The starting design was an 83-residue helical minibinder directed at the omega subunit of DNA-directed RNA polymerase from Bacilli.

Target sequence: MLLYPSVDKLLDKIDSRYSLIALSSKRAHELDAGAKPLLDHYKSQKSVGKALEEIAAGVLKIDPKAKDFE

Starting binder sequence: PDAIDEAIRLGLDLMGLEPLAEDVIAAAKRDPNALRKLLKHFIIVADVQLREDDEDDHDEIRRIKRARRKLKAALAEVEAAAQ

A model of the two together, with the target as the first chain:
């Protein structure tokens, strides 16, 4: 439970709790579909956890055109 | 407790984001469009996790299916209220 990325660290990388959920949900779906991982190593075995780790690491950024992010 | 509140808590639990529950519930209750989209995102997460999980882990599968069922029910309530 405490091994997932810290909520505080996640909020340093993304401004909105809603955007955090939306981005990680979309990225989790992409990873499940075979998208290339952005990290070499993950602590989580689940795609949503991997997405959160990518956000916390700063390698997964909100597209300036976040409208497509839905 | 409120069925929508419970659904949000279950969705956040699937993601390991339970500490955000109070803030997310409060924000979502003030914006019905955001609430609807949030529930859809949680359902996507549940579906991904069901595809990932080993069929032999019956307790975990049952937990995720229960969460998905409650999320879908909450979404239906939100969409009905928008009529």
């Amino acid at each position: 439970m405490l091994l997932y990325p810290s909520v505080d660290k996640l909020l340093d990388k993304i401004d909105s709790r809603y955007s955090l959920i939306a981005l990680s949900s979309k990225r989790a779906h992409e990873l499940d579909a075979g998208a290339k991982p952005l990290l070499d190593h993950y602590k989580s075995q689940k795609s949503v956890g991997k997405a959160l780790e990518e956000i916390a690491a700063g390698v997964l950024k909100i597209d300036p055109k976040a409208k497509d992010f839905e | 407790p409120d069925a929508i509140d419970e659904a949000i808590r279950l969705g956040l639990d699937l993601m390991g984001l339970e500490p955000l529950a109070e803030d997310v519930i409060a924000a979502a209750k003030r914006d019905p469009n955001a609430l609807r989209k949030l529930l859809k995102h949680f359902i996507i997460v549940a579906d991904v996790q069901l595809r990932e999980d080993d069929e032999d882990d019956h307790d975990e599968i049952r937990r995720i299916k229960r969460a998905r069922r409650k999320l879908k029910a909450a979404l239906a309530e939100v969409e009905a209220a928008a009529q």

The binder's first two helices laid Leu12, Met15, Leu17, Leu20 and Val24 against a nonpolar patch formed by target Val7, Ile21, Val48 and Leu52. Its third helix ran from target Tyr18 past target Ser25 to target Asp32. Salt bridges joined binder Asp23, Arg51 and Glu60 to target Arg17, Asp32 and Lys46, respectively. All structures here were modeled, so every effect on binding is a prediction rather than a measurement. Each mutant carried one binder edit and was compared with the parent sequence, meaning the best design up to that point.

The first mutant changed Arg51 to Tyr in helix 3, where the arginine had formed a salt bridge with target Asp32. Predicted affinity was far lower. The binder could no longer be placed reliably on the target, so no new contacts could be read. Loss of the charge pair was a plausible cause, although the bulky ring may also have fitted poorly.

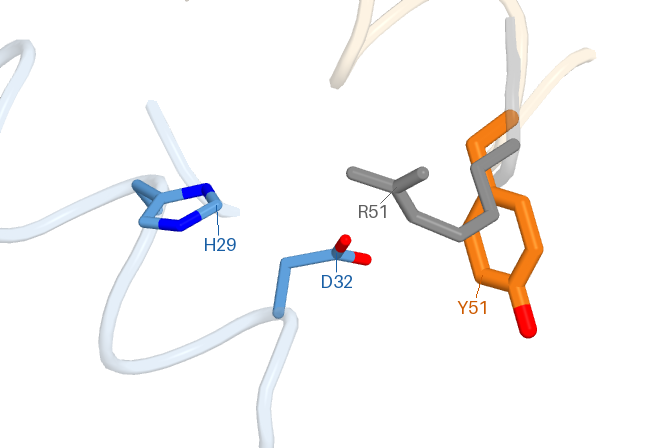
Binder Arg51 to Tyr near target His29 and Asp32, with the old side chain in gray, the new one in orange and target residues in blue. Here and below, any dashes link polar atoms that lie close in one sampled model; a bond that most other predictions lack is treated as absent in the text.

Next door, Glu52 to Asn replaced a residue that touched target Lys46 and hydrogen-bonded to target Ser47, but also lay near the like charge of target Asp32. Predicted affinity was about the same, and the edit was not kept. Asparagine retained the bonds to the serine's side chain and backbone and added one to the aspartate. Relief of repulsion may have been offset by lost contact with the lysine.

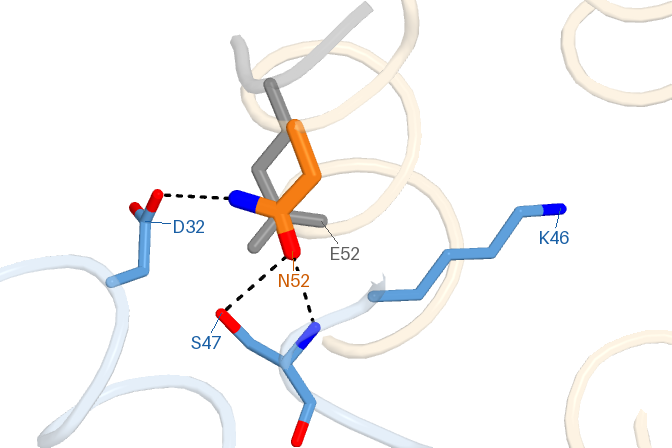
Binder Glu52 to Asn, with target Asp32, Lys46 and Ser47.

In helix 2, Asp23 to Glu lengthened the acid paired with target Arg17. The edit was expected neither to help nor to hurt binding, so the parent sequence stood. Glutamate made the same salt bridge, suggesting that the flexible arginine could meet either length.

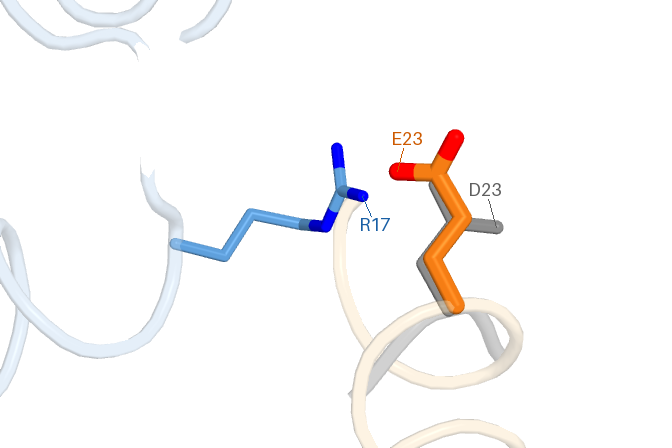
Binder Asp23 to Glu beside target Arg17.

His41 to Asn altered a helix 3 residue that rested against target Ala22 and Ser25 and hydrogen-bonded to the serine. Predicted binding was essentially unchanged, and histidine stayed. Asparagine reproduced those contacts, so a small polar amide could apparently do the work of the ring.

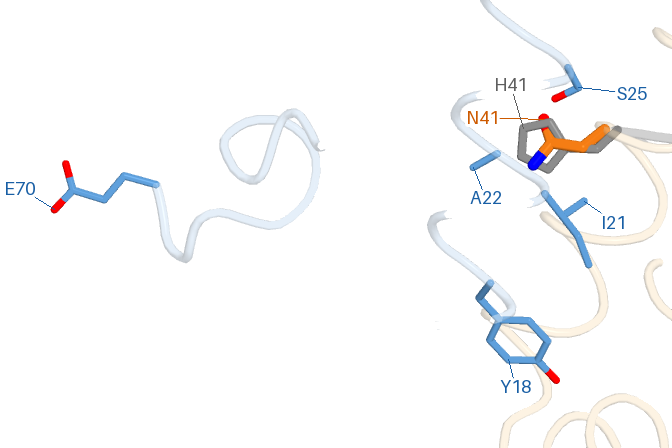
Binder His41 to Asn among target Tyr18, Ile21, Ala22, Ser25 and Glu70.

Leu17 to Tyr enlarged a helix 2 side chain that lay against target Leu52. This was predicted to impair binding severely. No dependable bound arrangement emerged. One likely explanation was that a longer, rigid ring with a polar tip could not fit the nonpolar space that leucine had occupied.

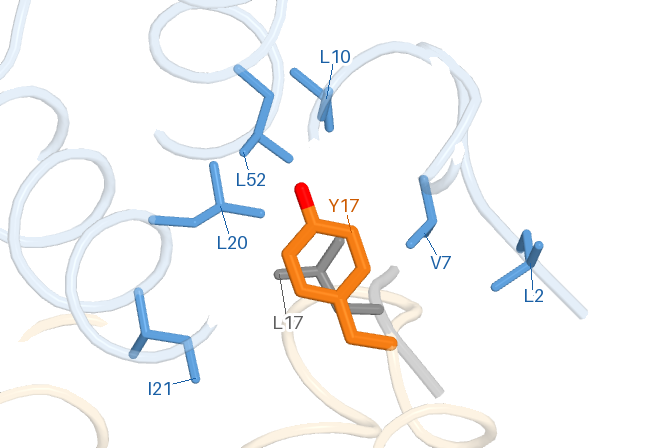
Binder Leu17 to Tyr amid target Leu2, Val7, Leu10, Leu20, Ile21 and Leu52.

In helix 3, Ile44 to Met replaced a residue that only grazed target Ser25 and His29. Predicted affinity held level, and the edit was set aside. Methionine made fuller contact with both residues, but the cost of ordering a flexible side chain may have cancelled any gain.

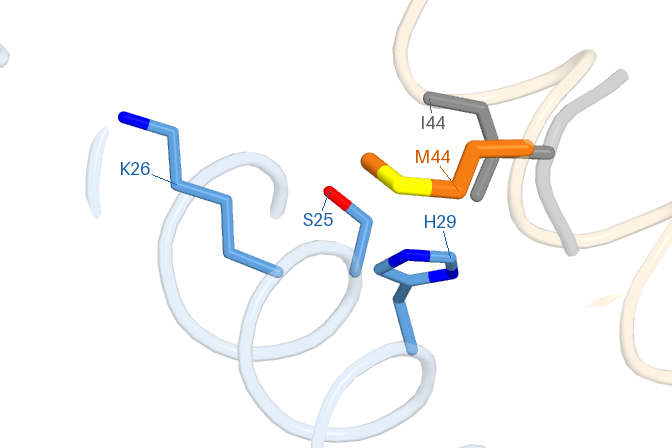
Binder Ile44 to Met, with target Ser25, Lys26 and His29.

Leu14 to Ile exchanged isomers in helix 1, at a position with only marginal contact to target Val48. No real change in binding was predicted, and leucine remained. Isoleucine was just as peripheral, which probably explained why the branching mattered little.

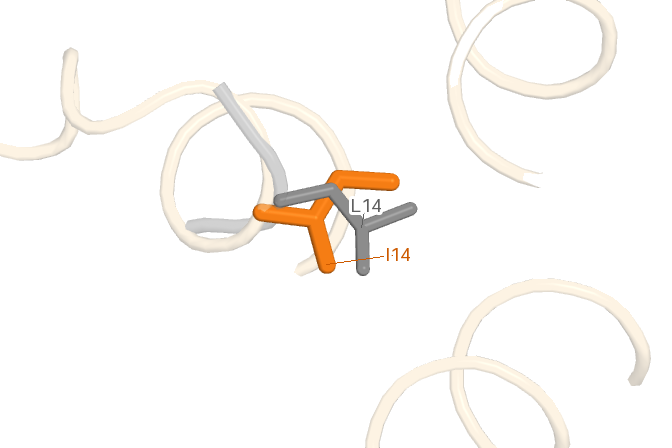
Binder Leu14 to Ile, with no target residue near enough to be drawn.

Val24 to Leu extended a helix 2 side chain that touched target Ile21. Predicted affinity was higher, and this mutant became the parent sequence. The leucine lay against target Tyr18 instead. Its greater reach may have suited the aromatic surface, and leucine's stronger preference for helices could also have contributed.

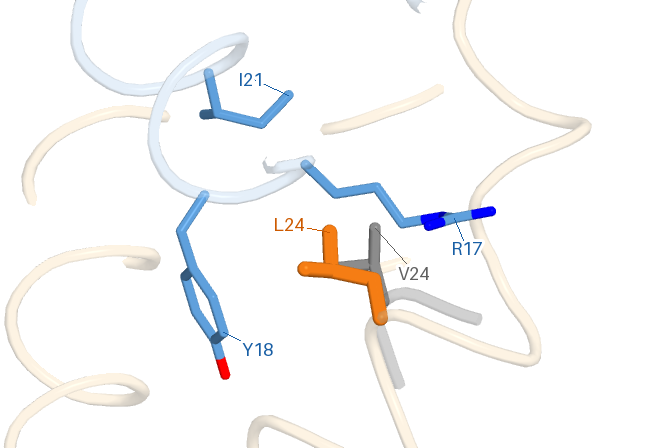
Binder Val24 to Leu near target Arg17, Tyr18 and Ile21.

With binder Leu24 in place, Ala34 to Lys changed a small helix 3 residue that sat against target Tyr18. The predicted effect on binding was negligible, and the parent sequence kept alanine. Lysine only brushed the tyrosine, so its extra length seemed to find no useful contact in this setting.

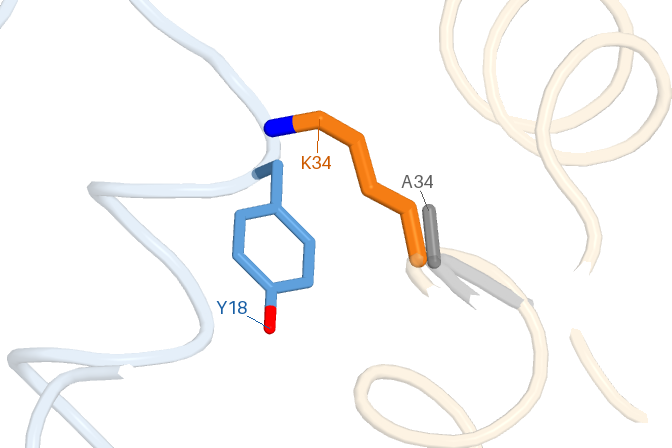
Binder Ala34 to Lys beside target Tyr18.

Met15 to Leu edited the helix 1 residue that contacted target Ile21 and Val48. Predicted affinity was similar, so methionine was retained. Leucine preserved both contacts. Elsewhere, binder Leu17 reached target Leu20, binder Gln49 reached target Val48 and the backbone of binder His41 hydrogen-bonded to target Ser25, while binder Glu60 lost its salt bridge to target Lys46. These shifts may have balanced out.

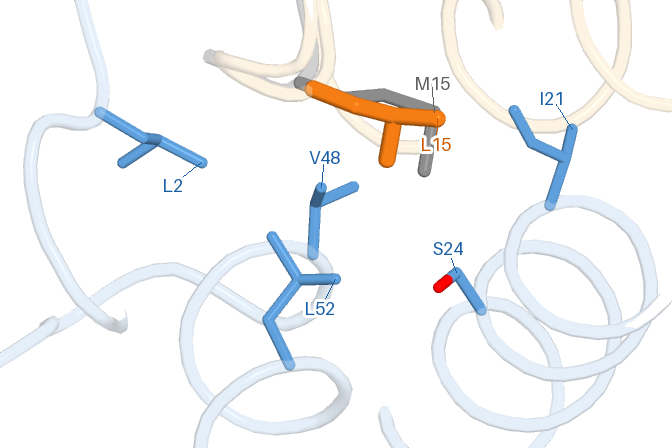
Binder Met15 to Leu among target Leu2, Ile21, Ser24, Val48 and Leu52.

His41 to Met put a nonpolar chain in helix 3 where histidine had touched target Ala22 and hydrogen-bonded to target Ser25. The edit was expected to hurt binding. Methionine contacted target Tyr18 and Ala22 but let go of the serine. Since asparagine had kept that hydrogen bond and been tolerated, the polar contact appeared to matter more than the ring itself.

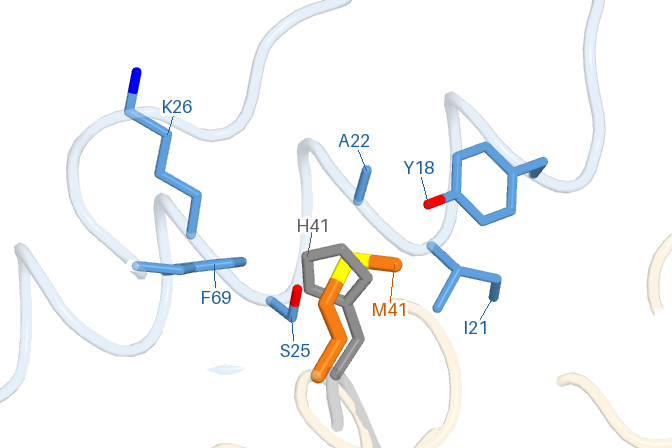
Binder His41 to Met, with target Tyr18, Ile21, Ala22, Ser25, Lys26 and Phe69.

One turn along helix 3, Val45 to Arg replaced a residue nestled against target Ser25 and Val48. The mutant had much lower predicted affinity. Its position on the target was too uncertain to assign contacts. A long, charged side chain probably could not be accommodated where the compact valine had sat.

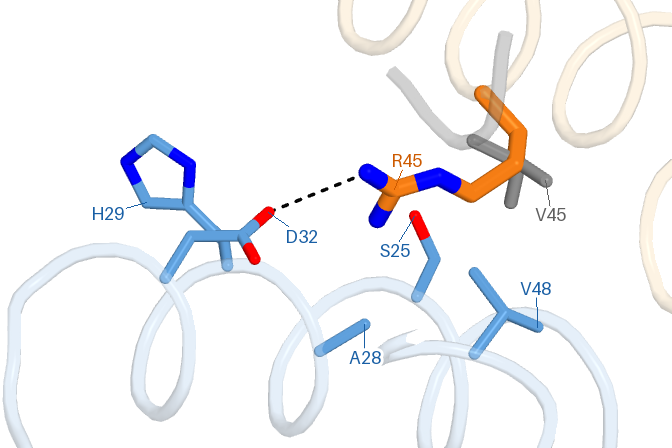
Binder Val45 to Arg near target Ser25, Ala28, His29, Asp32 and Val48.

Leu38 to Tyr introduced a ring at the helix 3 position that touched target Tyr18 and Ile21. Binding was predicted to stay much the same, and the edit was not carried forward. Tyrosine kept both partners. This site evidently had room for a substitution that binder position 17 had not tolerated.

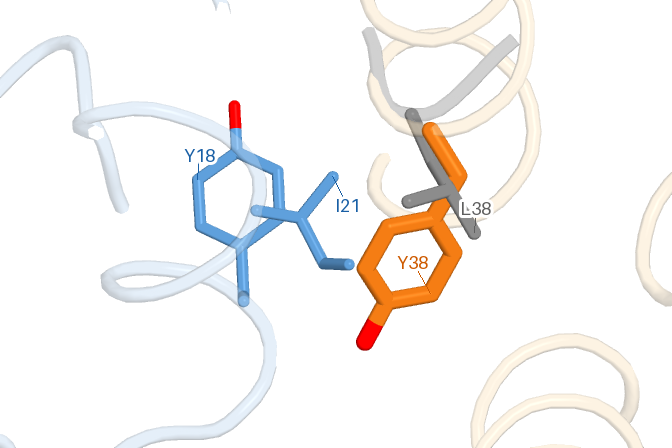
Binder Leu38 to Tyr beside target Tyr18 and Ile21.

In helix 1, Leu12 to Asp placed a charge where leucine, in this parent sequence, lightly touched target Ile21. Predicted affinity was lower. The aspartate formed a salt bridge with target Arg17, which binder Leu17 now also contacted. However, binder Asp23 lost its own bridge to that arginine, and binder His41 lost packing against target Ser25. The new acid seemed merely to take over an existing partner while bringing charge close to a nonpolar patch.

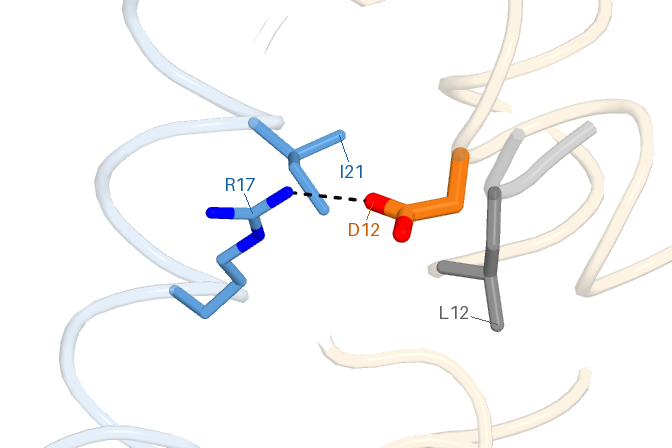
Binder Leu12 to Asp, with target Arg17 and Ile21.

Ala27 to Glu placed a charge in helix 2, where alanine had rested on target Tyr18. The edit was predicted to improve binding and joined Leu24 in the parent sequence. Glutamate itself only skimmed target Arg17 and Tyr18, while binder Leu24 gained contact with the arginine and the backbone of binder His41 hydrogen-bonded to target Ser25. Attraction to the arginine or a small reseating of the binder may have helped, but the glutamate's direct contacts did not explain the result.

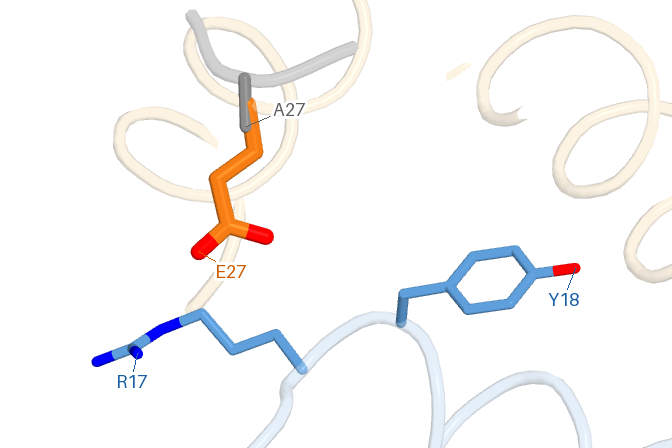
Binder Ala27 to Glu near target Arg17 and Tyr18.

Glu52 to Asp shortened the helix 3 acid that touched target Lys46, hydrogen-bonded to target Ser47 and lay close to target Asp32. Predicted affinity hardly moved, and glutamate stayed. Aspartate kept all of these relationships, including the like-charge approach. Binder Leu12 and Val48 gained packing against target Ile21 and Ala28, respectively, perhaps offsetting the loss of the bridge from binder Glu60 to target Lys46.

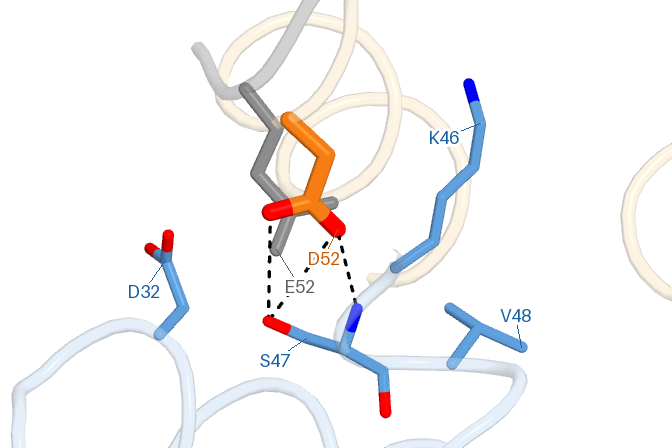
Binder Glu52 to Asp among target Asp32, Lys46, Ser47 and Val48.

Ala34 to Lys was then made in the parent sequence carrying Glu27, where this helix 3 alanine had only glancing contact with target Tyr18. The edit was expected to help binding and was kept. Lysine now lay against the tyrosine, as did binder Leu24, and binder Glu27 gained a hydrogen bond to target Ser16. The same edit had been neutral in a sequence differing only at position 27. The glutamate may therefore have helped position the lysine, whose hydrocarbon stem could suit an aromatic ring.

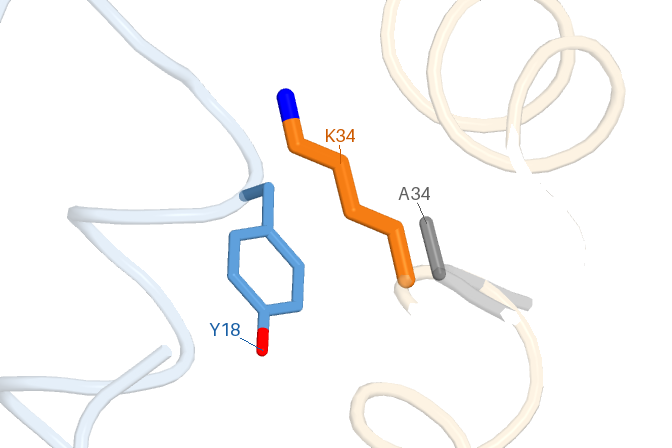
Binder Ala34 to Lys, shown with target Tyr18.

Asp53 to Trp changed a loop residue just after helix 3 that scarcely reached target Lys46. Predicted binding was comparable to that of the parent sequence, which was retained. Tryptophan leaned on the lysine, the backbone of binder Glu52 hydrogen-bonded to it, and binder Ile44 settled against target His29. Binder Glu60 lost its salt bridge to the same lysine, so one interaction had probably been traded for others of similar worth.

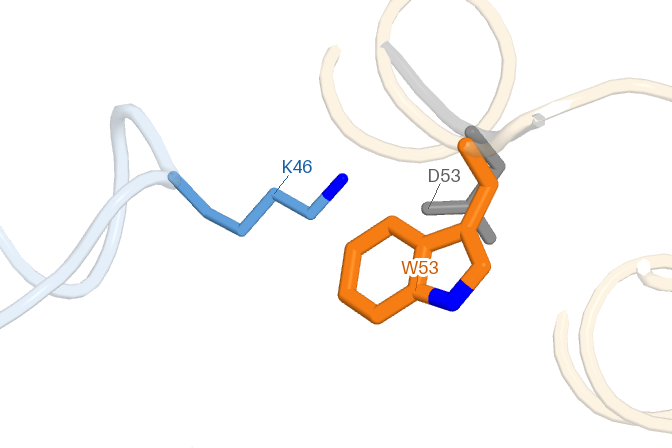
Binder Asp53 to Trp beside target Lys46.

The best design overall combined Val24 to Leu, Ala27 to Glu and Ala34 to Lys. Its predicted affinity was far higher than that of the starting design, and its interface was modeled with confidence.

Final binder sequence: PDAIDEAIRLGLDLMGLEPLAEDLIAEAKRDPNKLRKLLKHFIIVADVQLREDDEDDHDEIRRIKRARRKLKAALAEVEAAAQ

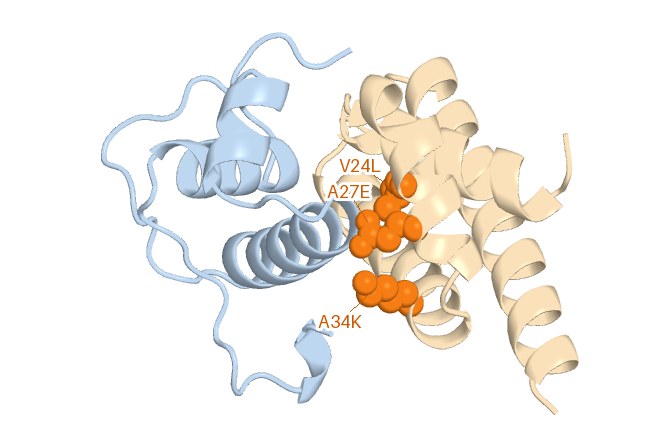
The whole final complex, with the target in pale blue, the binder in pale orange and the side chains that differ from the start as orange spheres.

Taken together, the predictions favored a binder with a closely fitted nonpolar center. Binder Leu12, Met15, Leu38 and Phe42 covered target Ile21, while binder Leu17, Leu20 and Val45 met target Leu52, Val7 and Val48, respectively. Leucine was acceptable at binder position 15 and tyrosine at 38, whereas positions 17 and 45 appeared to need modest aliphatic side chains. The predicted gains clustered around target Ser16, Arg17 and Tyr18. There the models favored leucine at binder position 24, glutamate at 27 and lysine at 34, with the lysine helping only once the glutamate was present.

Around that center, the predictions favored keeping polar partners matched: an acid at binder position 23 for target Arg17, a hydrogen-bonding residue at 41 for target Ser25, arginine at 51 for target Asp32, and an acid or amide at 52 for target Ser47. They argued against tyrosine at binder positions 17 and 51, arginine at 45, methionine at 41, and an acid at 12 that competed for an already paired arginine. Extra contact at the rim, from binder positions 44 or 53, brought no predicted benefit.